Substitutions in a nanobody against a DUF5076 domain-containing protein

The nanobody covered a mostly helical patch on a bacterial DUF5076 domain-containing protein. That surface combined nonpolar side chains and a tyrosine with charged residues of both signs, and it extended onto nearby loops. All structures and outcomes here were computed, and none was confirmed by experiment.

Target sequence: MHACPIPDAVLADDDAVEMLRVWTAEKTMYCSMKVGMYQETRKVSEEAVWGVILADVARQVSDALRQAYPDTETDSLAMVRDHFLNELRAPSLLSTEDAPPQCH

Starting nanobody sequence: QWQLVESGGGLVQAGGSLRLSCTASGFISRLLRVGWYRQTAGNEREWVAAIDIGGGTNYADSVKGRFTISRDNAKNTVYLQMNSLKPEDTAVYYCAADPLLDPFDRGTPDYWGQGTPVTVSS

Predicted starting complex, target first:
Amino acid sequence: MHACPIPDAVLADDDAVEMLRVWTAEKTMYCSMKVGMYQETRKVSEEAVWGVILADVARQVSDALRQAYPDTETDSLAMVRDHFLNELRAPSLLSTEDAPPQCH
Amino acid sequence: QWQLVESGGGLVQAGGSLRLSCTASGFISRLLRVGWYRQTAGNEREWVAAIDIGGGTNYADSVKGRFTISRDNAKNTVYLQMNSLKPEDTAVYYCAADPLLDPFDRGTPDYWGQGTPVTVSS
């Protein structure tokens, strides 16, 4: 229902690949992600690739926040980074059986 | 568009060493793989060595044990340390790279430097 539009540049590229789709639904988060392509096709550490992809997302979100709310004096990237790192350190009390589905 | 620039080539006697450098117009941390290729007159370019984004290295059998590829993200540079050089290592050496955000194997690197000549004399 409230899906983000596909960018025109993506629609124009026959080789475009959707790497990640994130939803909030039922007061929780659902993710689909394409895992294994770089590992299998390019023979590289896919963890490193995902690290760069996620950093690029953080930068783009931060840029969008600054553009949408230019009157704040917030360092949006620093806040996103700090909350991201803190959340990664927090132990989960829930079972890992709630792992998000993968797109393959 | 990525621009790659090689340096460090020259004339060296057999048994000697050279270190080639490859710098890029963008951050090398955003390149999936950077490799070295070499070409002698009248022949196709041959792959020599590669380093990937995760730090994995691979070498052609003809150079294994003599050449070392490394990366220094702070200096934005990929190096090829060439030791125990032989006359058969004489070639133009090219730096080449693949972009991070292309999961498909295209068969050849997308970006190439202009090349740096290396001559190993007997």

Numbering runs sequentially along each chain, without an antibody scheme. Each round was built on the running best, initially the starting nanobody, and its substitutions were carried forward only where stated.

Round 1 made R30G/L32M in CDR1. R30 had formed a salt bridge with target D56 while lying near target R59, and L32 had rested against target Y38, R42 and V44. The predicted verdict was strongly detrimental. No reliable binding pose emerged, so there were no new contacts to read, and either substitution could have been responsible.

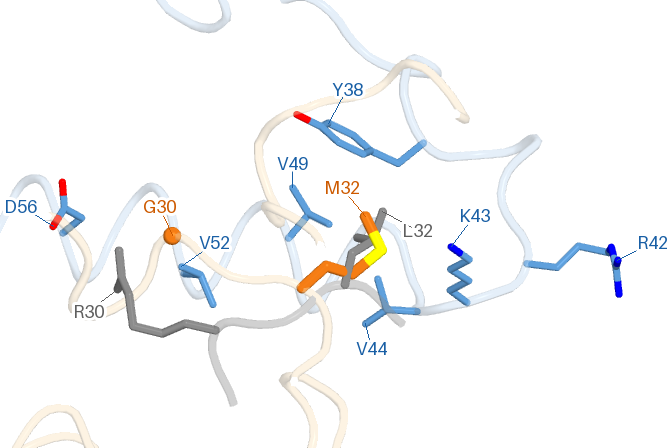
R30G/L32M near target Y38, R42, V44 and D56, with old side chains in gray, new ones in orange and target residues in blue. Here and below, any dashes link polar atoms that lie close in one sampled model; the text goes by what most predictions agree on, which may be fewer bonds.

Round 2 made R106S in CDR3, where the arginine had formed a salt bridge with target D15. In the presence of R106S, modelled binding appeared greatly diminished. The nanobody could not be placed with confidence. Serine is short and uncharged, which suggests that the charge pair had helped anchor CDR3.

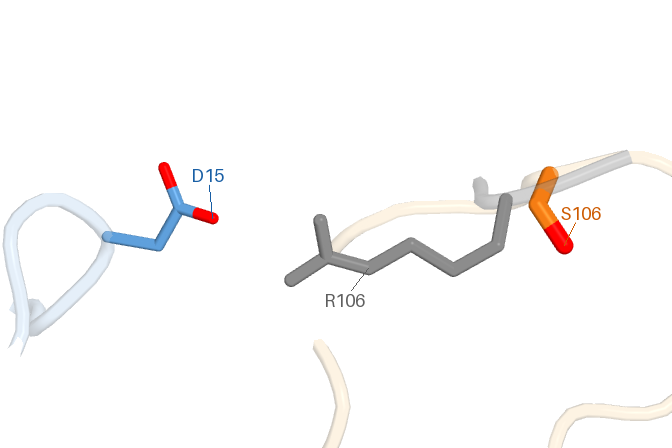
R106S beside target D15.

Round 3 made L32F/R33Q in CDR1. L32 had touched target Y38, R42 and V44, while R33 had hydrogen-bonded to the backbone of that R42 despite their like charges. Benchmarked against the running best, the variant ranked far lower for predicted binding. Its pose was uncertain, leaving both a crowded ring and a disrupted hydrogen bond as possible causes.

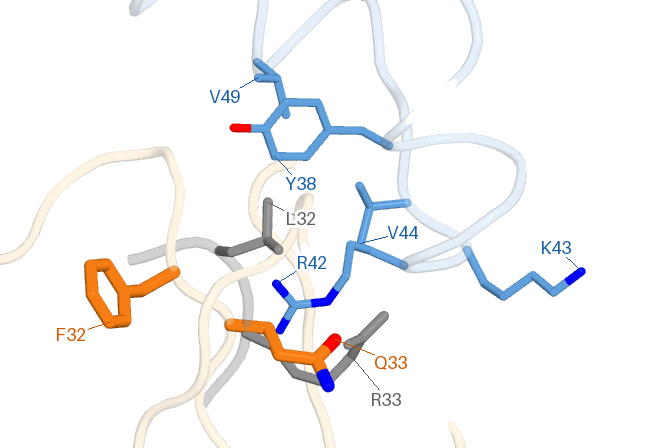
L32F/R33Q laid onto the earlier design's pose, near target Y38, R42 and V44.

Round 4 made D52N/P99S. In CDR2, D52 had leaned on target V44, while P99 in CDR3 had no consistent target contact. The variant roughly kept its predicted affinity. N52 still met V44, S99 grazed target R42, and binder I53 reached target V49, but binder R30 lost its salt bridge. Neither that bridge nor the charge at binder position 52 seemed indispensable here.

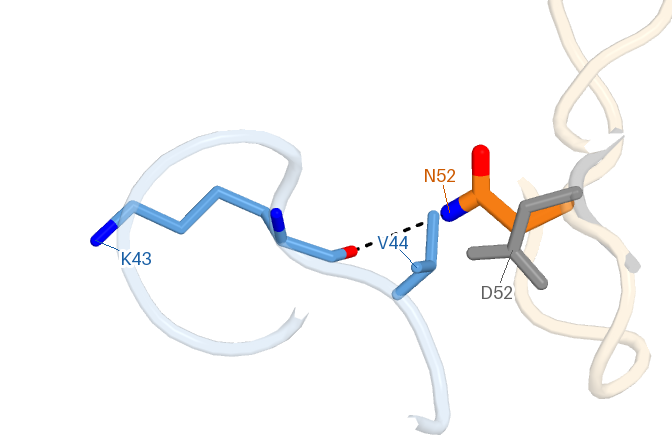
D52N beside target K43 and V44.

Round 5 made R30E/L100V. R30 had paired with target D56, and L100 in CDR3 had covered target V49 and V52 while making a backbone hydrogen bond to target Y38. The pair was computed to be severely detrimental, with no dependable pose. Glutamate might have repelled D56, and valine might have fallen short of the nonpolar surface, but the effects could not be separated.

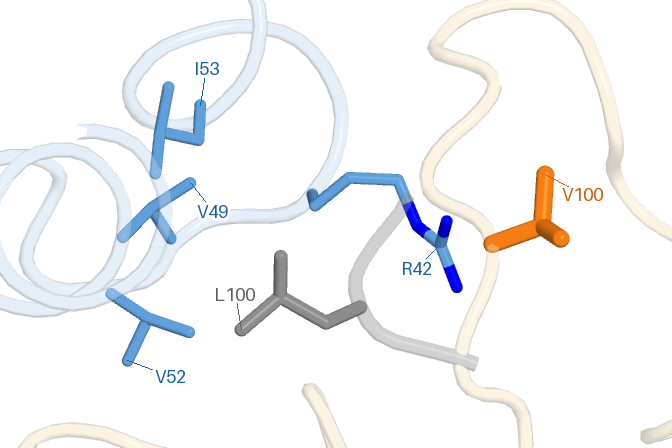
L100V laid onto the earlier design's pose, near target R42, V49, V52 and I53.

Round 6 made R33S/D52E. R33 had bonded to the backbone of target R42, and D52 had sat against target V44. With both substitutions present, predicted binding appeared much weaker. No convincing complex formed in the prediction. Serine may have lacked the reach for that hydrogen bond, or the longer glutamate may have fitted poorly.

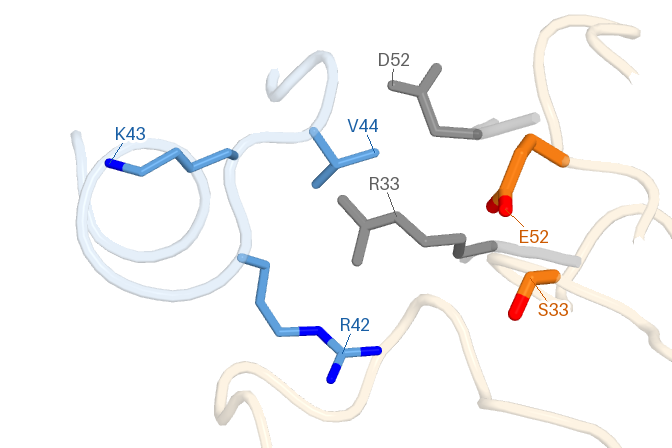
R33S/D52E near target R42, K43 and V44.

Round 7 made I53L/G54N in CDR2. Binder I53 had contacted target A48, and G54 had only brushed target S45 and A48. Compared with the running best, the variant ranked about equally for modelled binding. L53 retained the A48 contact, and N54 hydrogen-bonded to the backbone of S45. That bond perhaps only repaid the cost of displacing water.

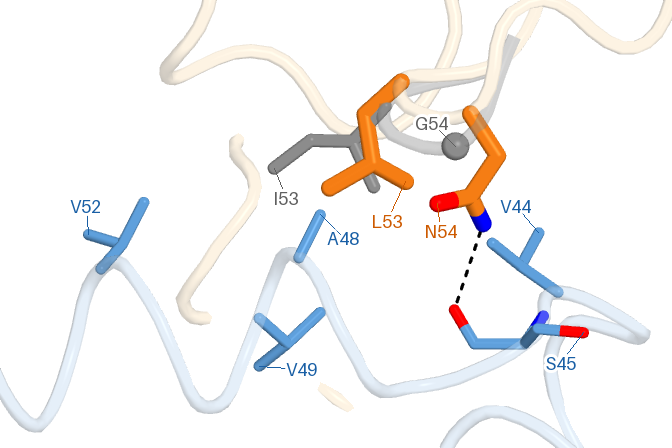
I53L/G54N near target S45, A48 and V49.

Round 8 made R33I/D52E, again replacing the binder residues that had met the backbone of target R42 and leaned on target V44. The variant lost much of its predicted affinity and had no trustworthy pose. An isoleucine side chain cannot donate a hydrogen bond, but D52E was shared with round 6, so position 33 could not take the blame alone.

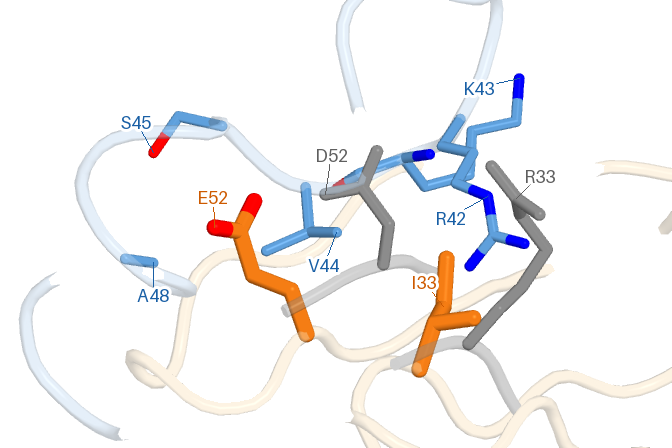
R33I/D52E near target R42, K43, V44 and S45.

Round 9 made I53M/G54T, where the binder's isoleucine had rested on target A48 and its glycine had skimmed target S45 and A48. The computed verdict was detrimental. M53 reached target V49 as well as A48, T54 remained marginal, and binder D52 lost contact with target V44. A branched threonine in place of flexible glycine may have shifted CDR2, although methionine could also have contributed.

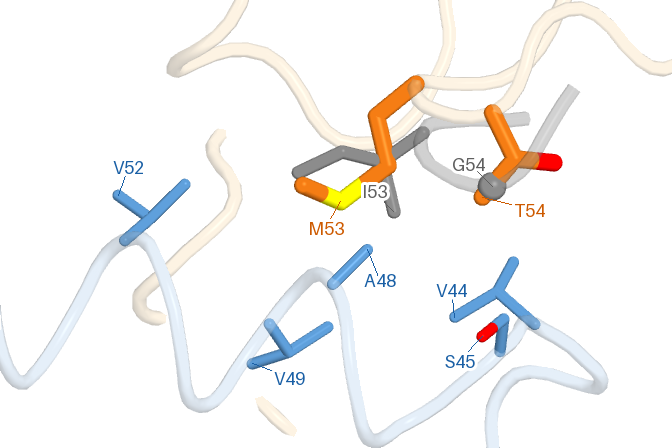
I53M/G54T near target V44, S45, A48 and V49.

Round 10 made L32Y, replacing the CDR1 leucine that had nestled among target Y38, R42 and V44. In the presence of L32Y, computed binding appeared sharply diminished. The pose was unresolved. This single substitution showed that the position was sensitive in its own right, probably because the space suited leucine better than a large ring with a polar tip.

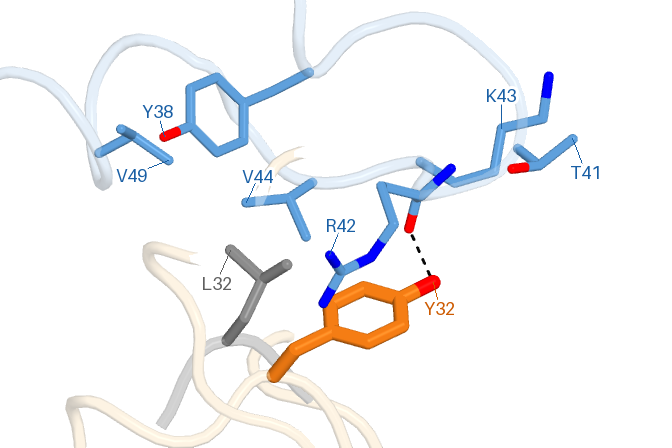
L32Y among target Y38, R42, V44 and V49.

Round 11 made D98E in CDR3, where the aspartate had lain against target R42 and formed a salt bridge with it. Against the running best, the variant ranked higher for predicted binding, and D98E was carried forward. E98 kept the bridge without the close packing, and binder P103 gained contact with target V17. The extra methylene may have let the charges pair while the loop settled more comfortably.

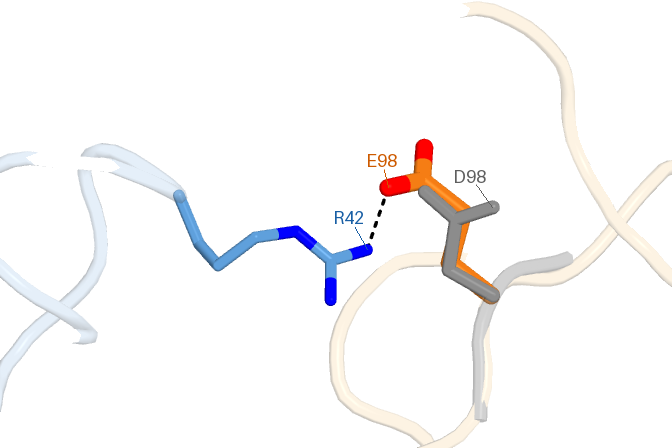
D98E beside target R42.

Round 12 made F104P in CDR3. The phenylalanine had lain across target D15, V17 and M37, with a backbone hydrogen bond to target R42. The variant lost predicted affinity. P104 merely grazed R42, and binder P103 left target Y38, although binder I53 and L100 picked up target V49 and Y38, respectively. Proline lacks both the aromatic ring and a backbone NH, and either absence could explain the decline.

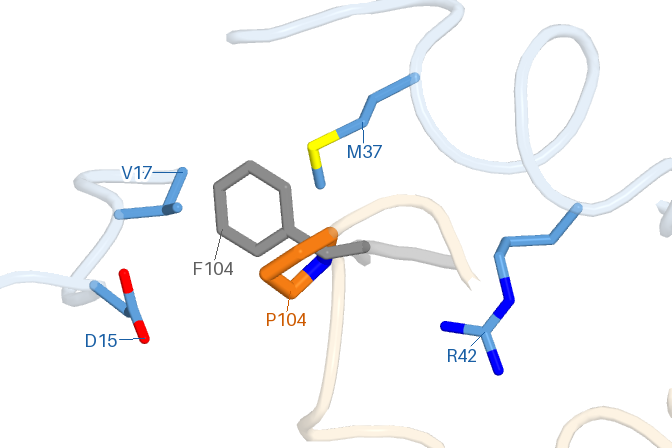
F104P near target D15, V17, M37 and R42.

Round 13 made L32E/P103M. L32 had contacted target Y38, R42 and V44, and P103 in CDR3 had fitted against target V17, M37 and Y38. The prediction judged the pair highly detrimental and offered no reliable placement. Partly burying a charge at position 32 or loosening the loop at position 103 were both plausible causes.

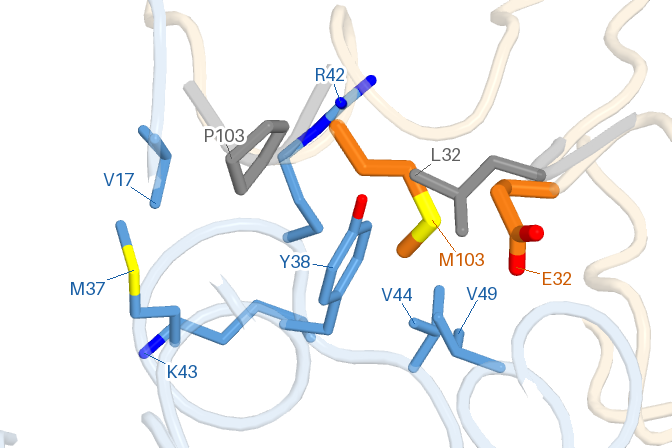
L32E/P103M laid onto the earlier design's pose, near target V17, M37, Y38, R42 and V44.

Round 14 made D102G in CDR3, at a residue that had made a backbone hydrogen bond to target R42. With D102G present, modelled binding appeared far weaker. G102 held no lasting contact, and neighbouring P103 came away from target V17, M37 and Y38. Glycine can make the same backbone bond, so its flexibility probably cost the loop its shape.

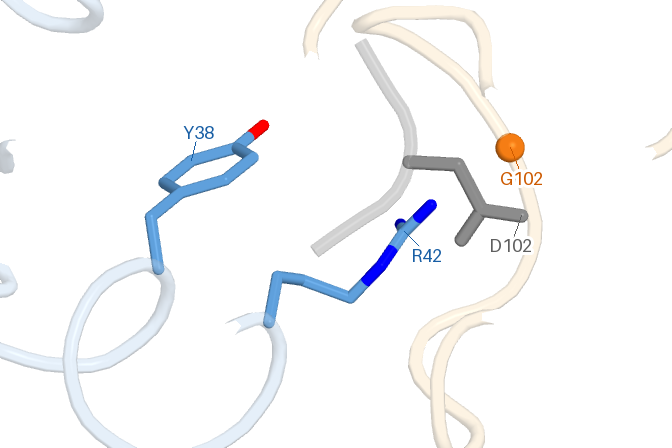
D102G near target Y38 and R42.

Round 15 made L101Y/D102N in CDR3. L101 had only skimmed target Y38 and I53, and D102 had supplied the backbone bond to target R42. Benchmarked against the running best, the variant ranked higher for computed binding, and both substitutions were kept. Y101 lay against target I53 and D56 and hydrogen-bonded to D56, while N102 preserved the backbone bond. Binder I53 gained target V49, and binder P103 lost target V17. The tyrosine's new contacts offered a likely explanation, though it was never tested alone.

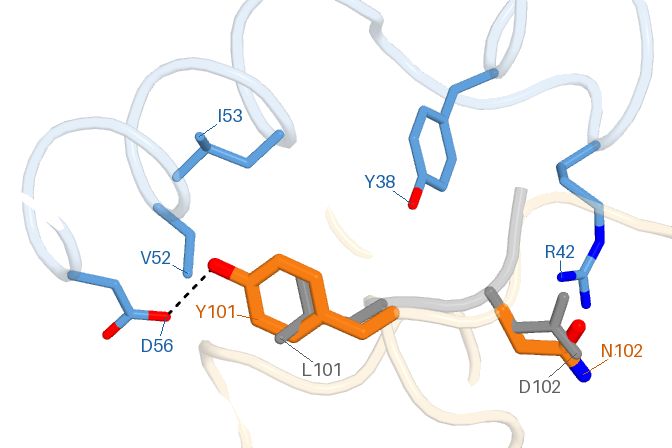
L101Y/D102N near target Y38, R42, I53 and D56.

Round 16 made L32Q/P103V. L32 had sat among target Y38, R42 and V44, while P103 had touched target M37 and Y38 and made a backbone hydrogen bond to target T41. The variant suffered a large loss of predicted affinity. Both replacements kept their packing partners, and Q32 added a hydrogen bond to R42, but the T41 bond disappeared. Binder R30 and Y101 also stopped packing against target V52 and D56, respectively, suggesting a disturbance beyond the substituted sites.

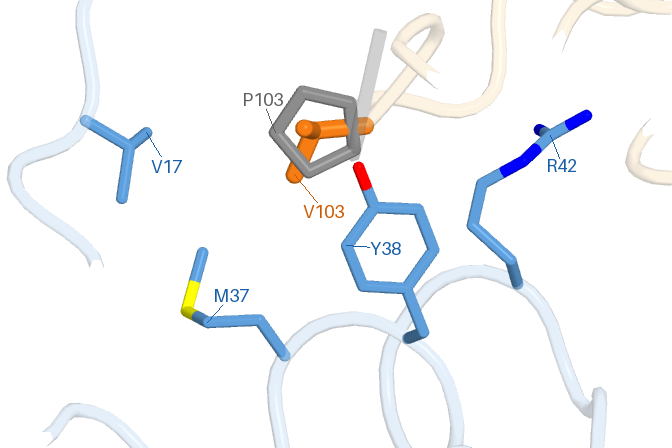
P103V near target V17, M37, Y38 and R42.

Round 17 made P99D/D105Y in CDR3. Both old residues had lightly touched target R42, and D105 had also brushed target T41. The predicted verdict was beneficial, and the pair joined the running best. D99 had no persistent contact and Y105 only grazed R42, while binder L100 lost target V49 and binder P103 lost its bond to T41. These contacts did not explain the gain.

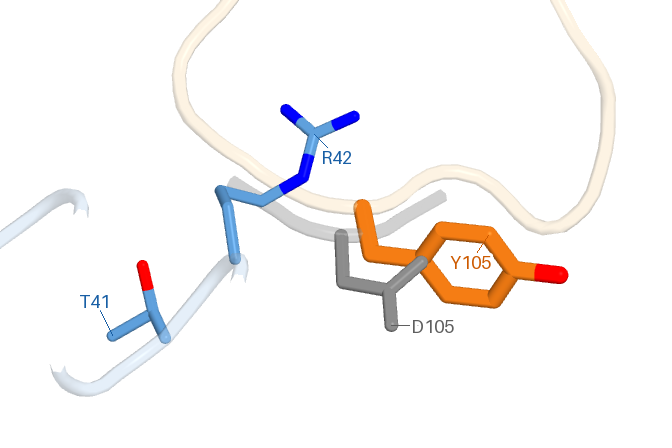
D105Y near target T41 and R42.

Round 18 made R30F/Y101K. R30 had touched target V52 and paired with target D56, while Y101 had contacted target I53 and hydrogen-bonded to that same aspartate. In the presence of this pair, predicted binding appeared diminished. F30 lay against V52 and D56, K101 found no steady partner, and binder L32 lost target V44. Removing both polar partners of D56 probably hurt, and lysine supplied no replacement salt bridge.

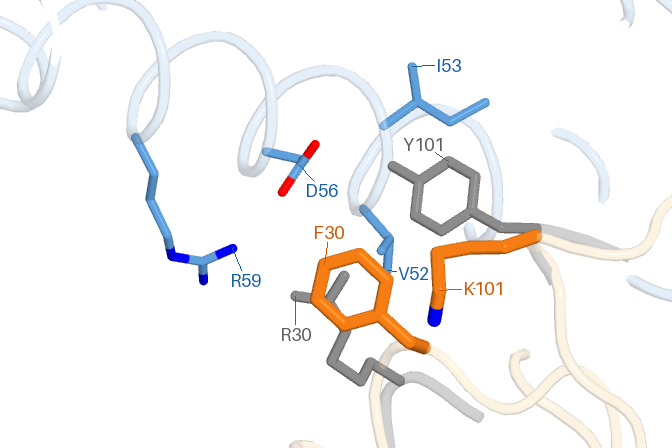
R30F/Y101K near target V52, I53, D56 and R59.

Round 19 made R30M/L100F. R30 had engaged target V52 and D56, and L100 had rested on V52 with a backbone bond to target Y38. Set against the running best, the variant ranked far lower for modelled binding. M30 made no consistent contact, while F100 kept the leucine's interactions and also pressed against Y38. Binder F104 gained target M37, but binder Y101 lost its hold on target I53 and D56. The bulkier ring may have displaced its neighbour, although losing the arginine could also have mattered.

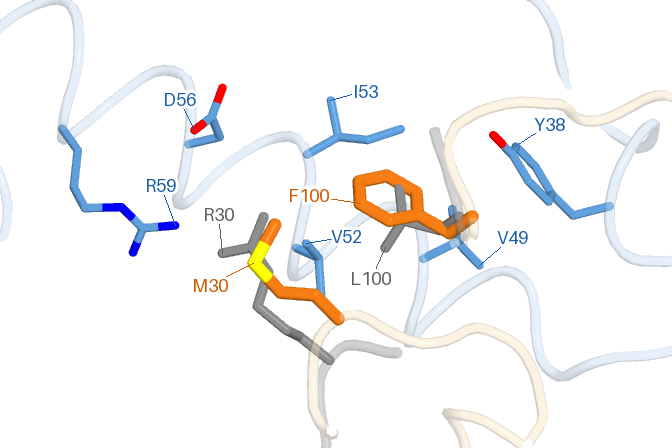
R30M/L100F near target Y38, V52, I53 and D56.

The best design overall came from round 17 and carried D98E/P99D/L101Y/D102N/D105Y, all in CDR3. It ranked far above the start for predicted binding, and its interface was modelled with confidence.

Final nanobody sequence: QWQLVESGGGLVQAGGSLRLSCTASGFISRLLRVGWYRQTAGNEREWVAAIDIGGGTNYADSVKGRFTISRDNAKNTVYLQMNSLKPEDTAVYYCAAEDLYNPFYRGTPDYWGQGTPVTVSS

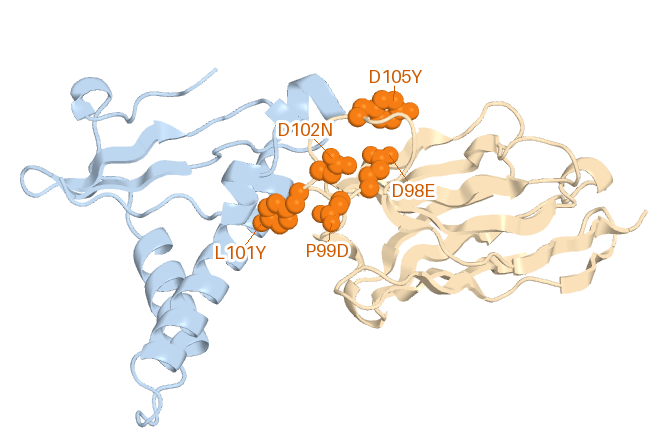
The whole final complex, with the target in pale blue, the binder in pale orange and side chains that differ from the start as orange spheres.

The predictions favored a binder that surrounded target R42, using a salt bridge from E98, backbone hydrogen bonds from N102 and P103, and a bond from R33 to the target backbone. They also favored partners for the target's aspartates, with binder R106 facing D15, and binder Y101 and R30 facing D56. The evidence was firmer for R106, since R30 was never changed alone and its bridge was once lost with little net effect.

For packing, the preferred binder had leucine at 32 against target Y38 and V44, leucine at 100 on target V52, proline at 103 over target M37 and Y38, and phenylalanine at 104 by target D15 and V17. Conservative changes at binder positions 52 and 53 were tolerated in some pairs, while D99 and Y105 helped as a pair for reasons the contacts left open.

The clearest things to avoid in the binder, according to the predictions, were tyrosine at 32, glycine at 102, proline at 104 and serine at 106. Every pair that replaced binder R30, L32, R33, L100 or P103 also ranked lower, so the favored course was to preserve those side chains and keep CDR3 in shape around the target's R42.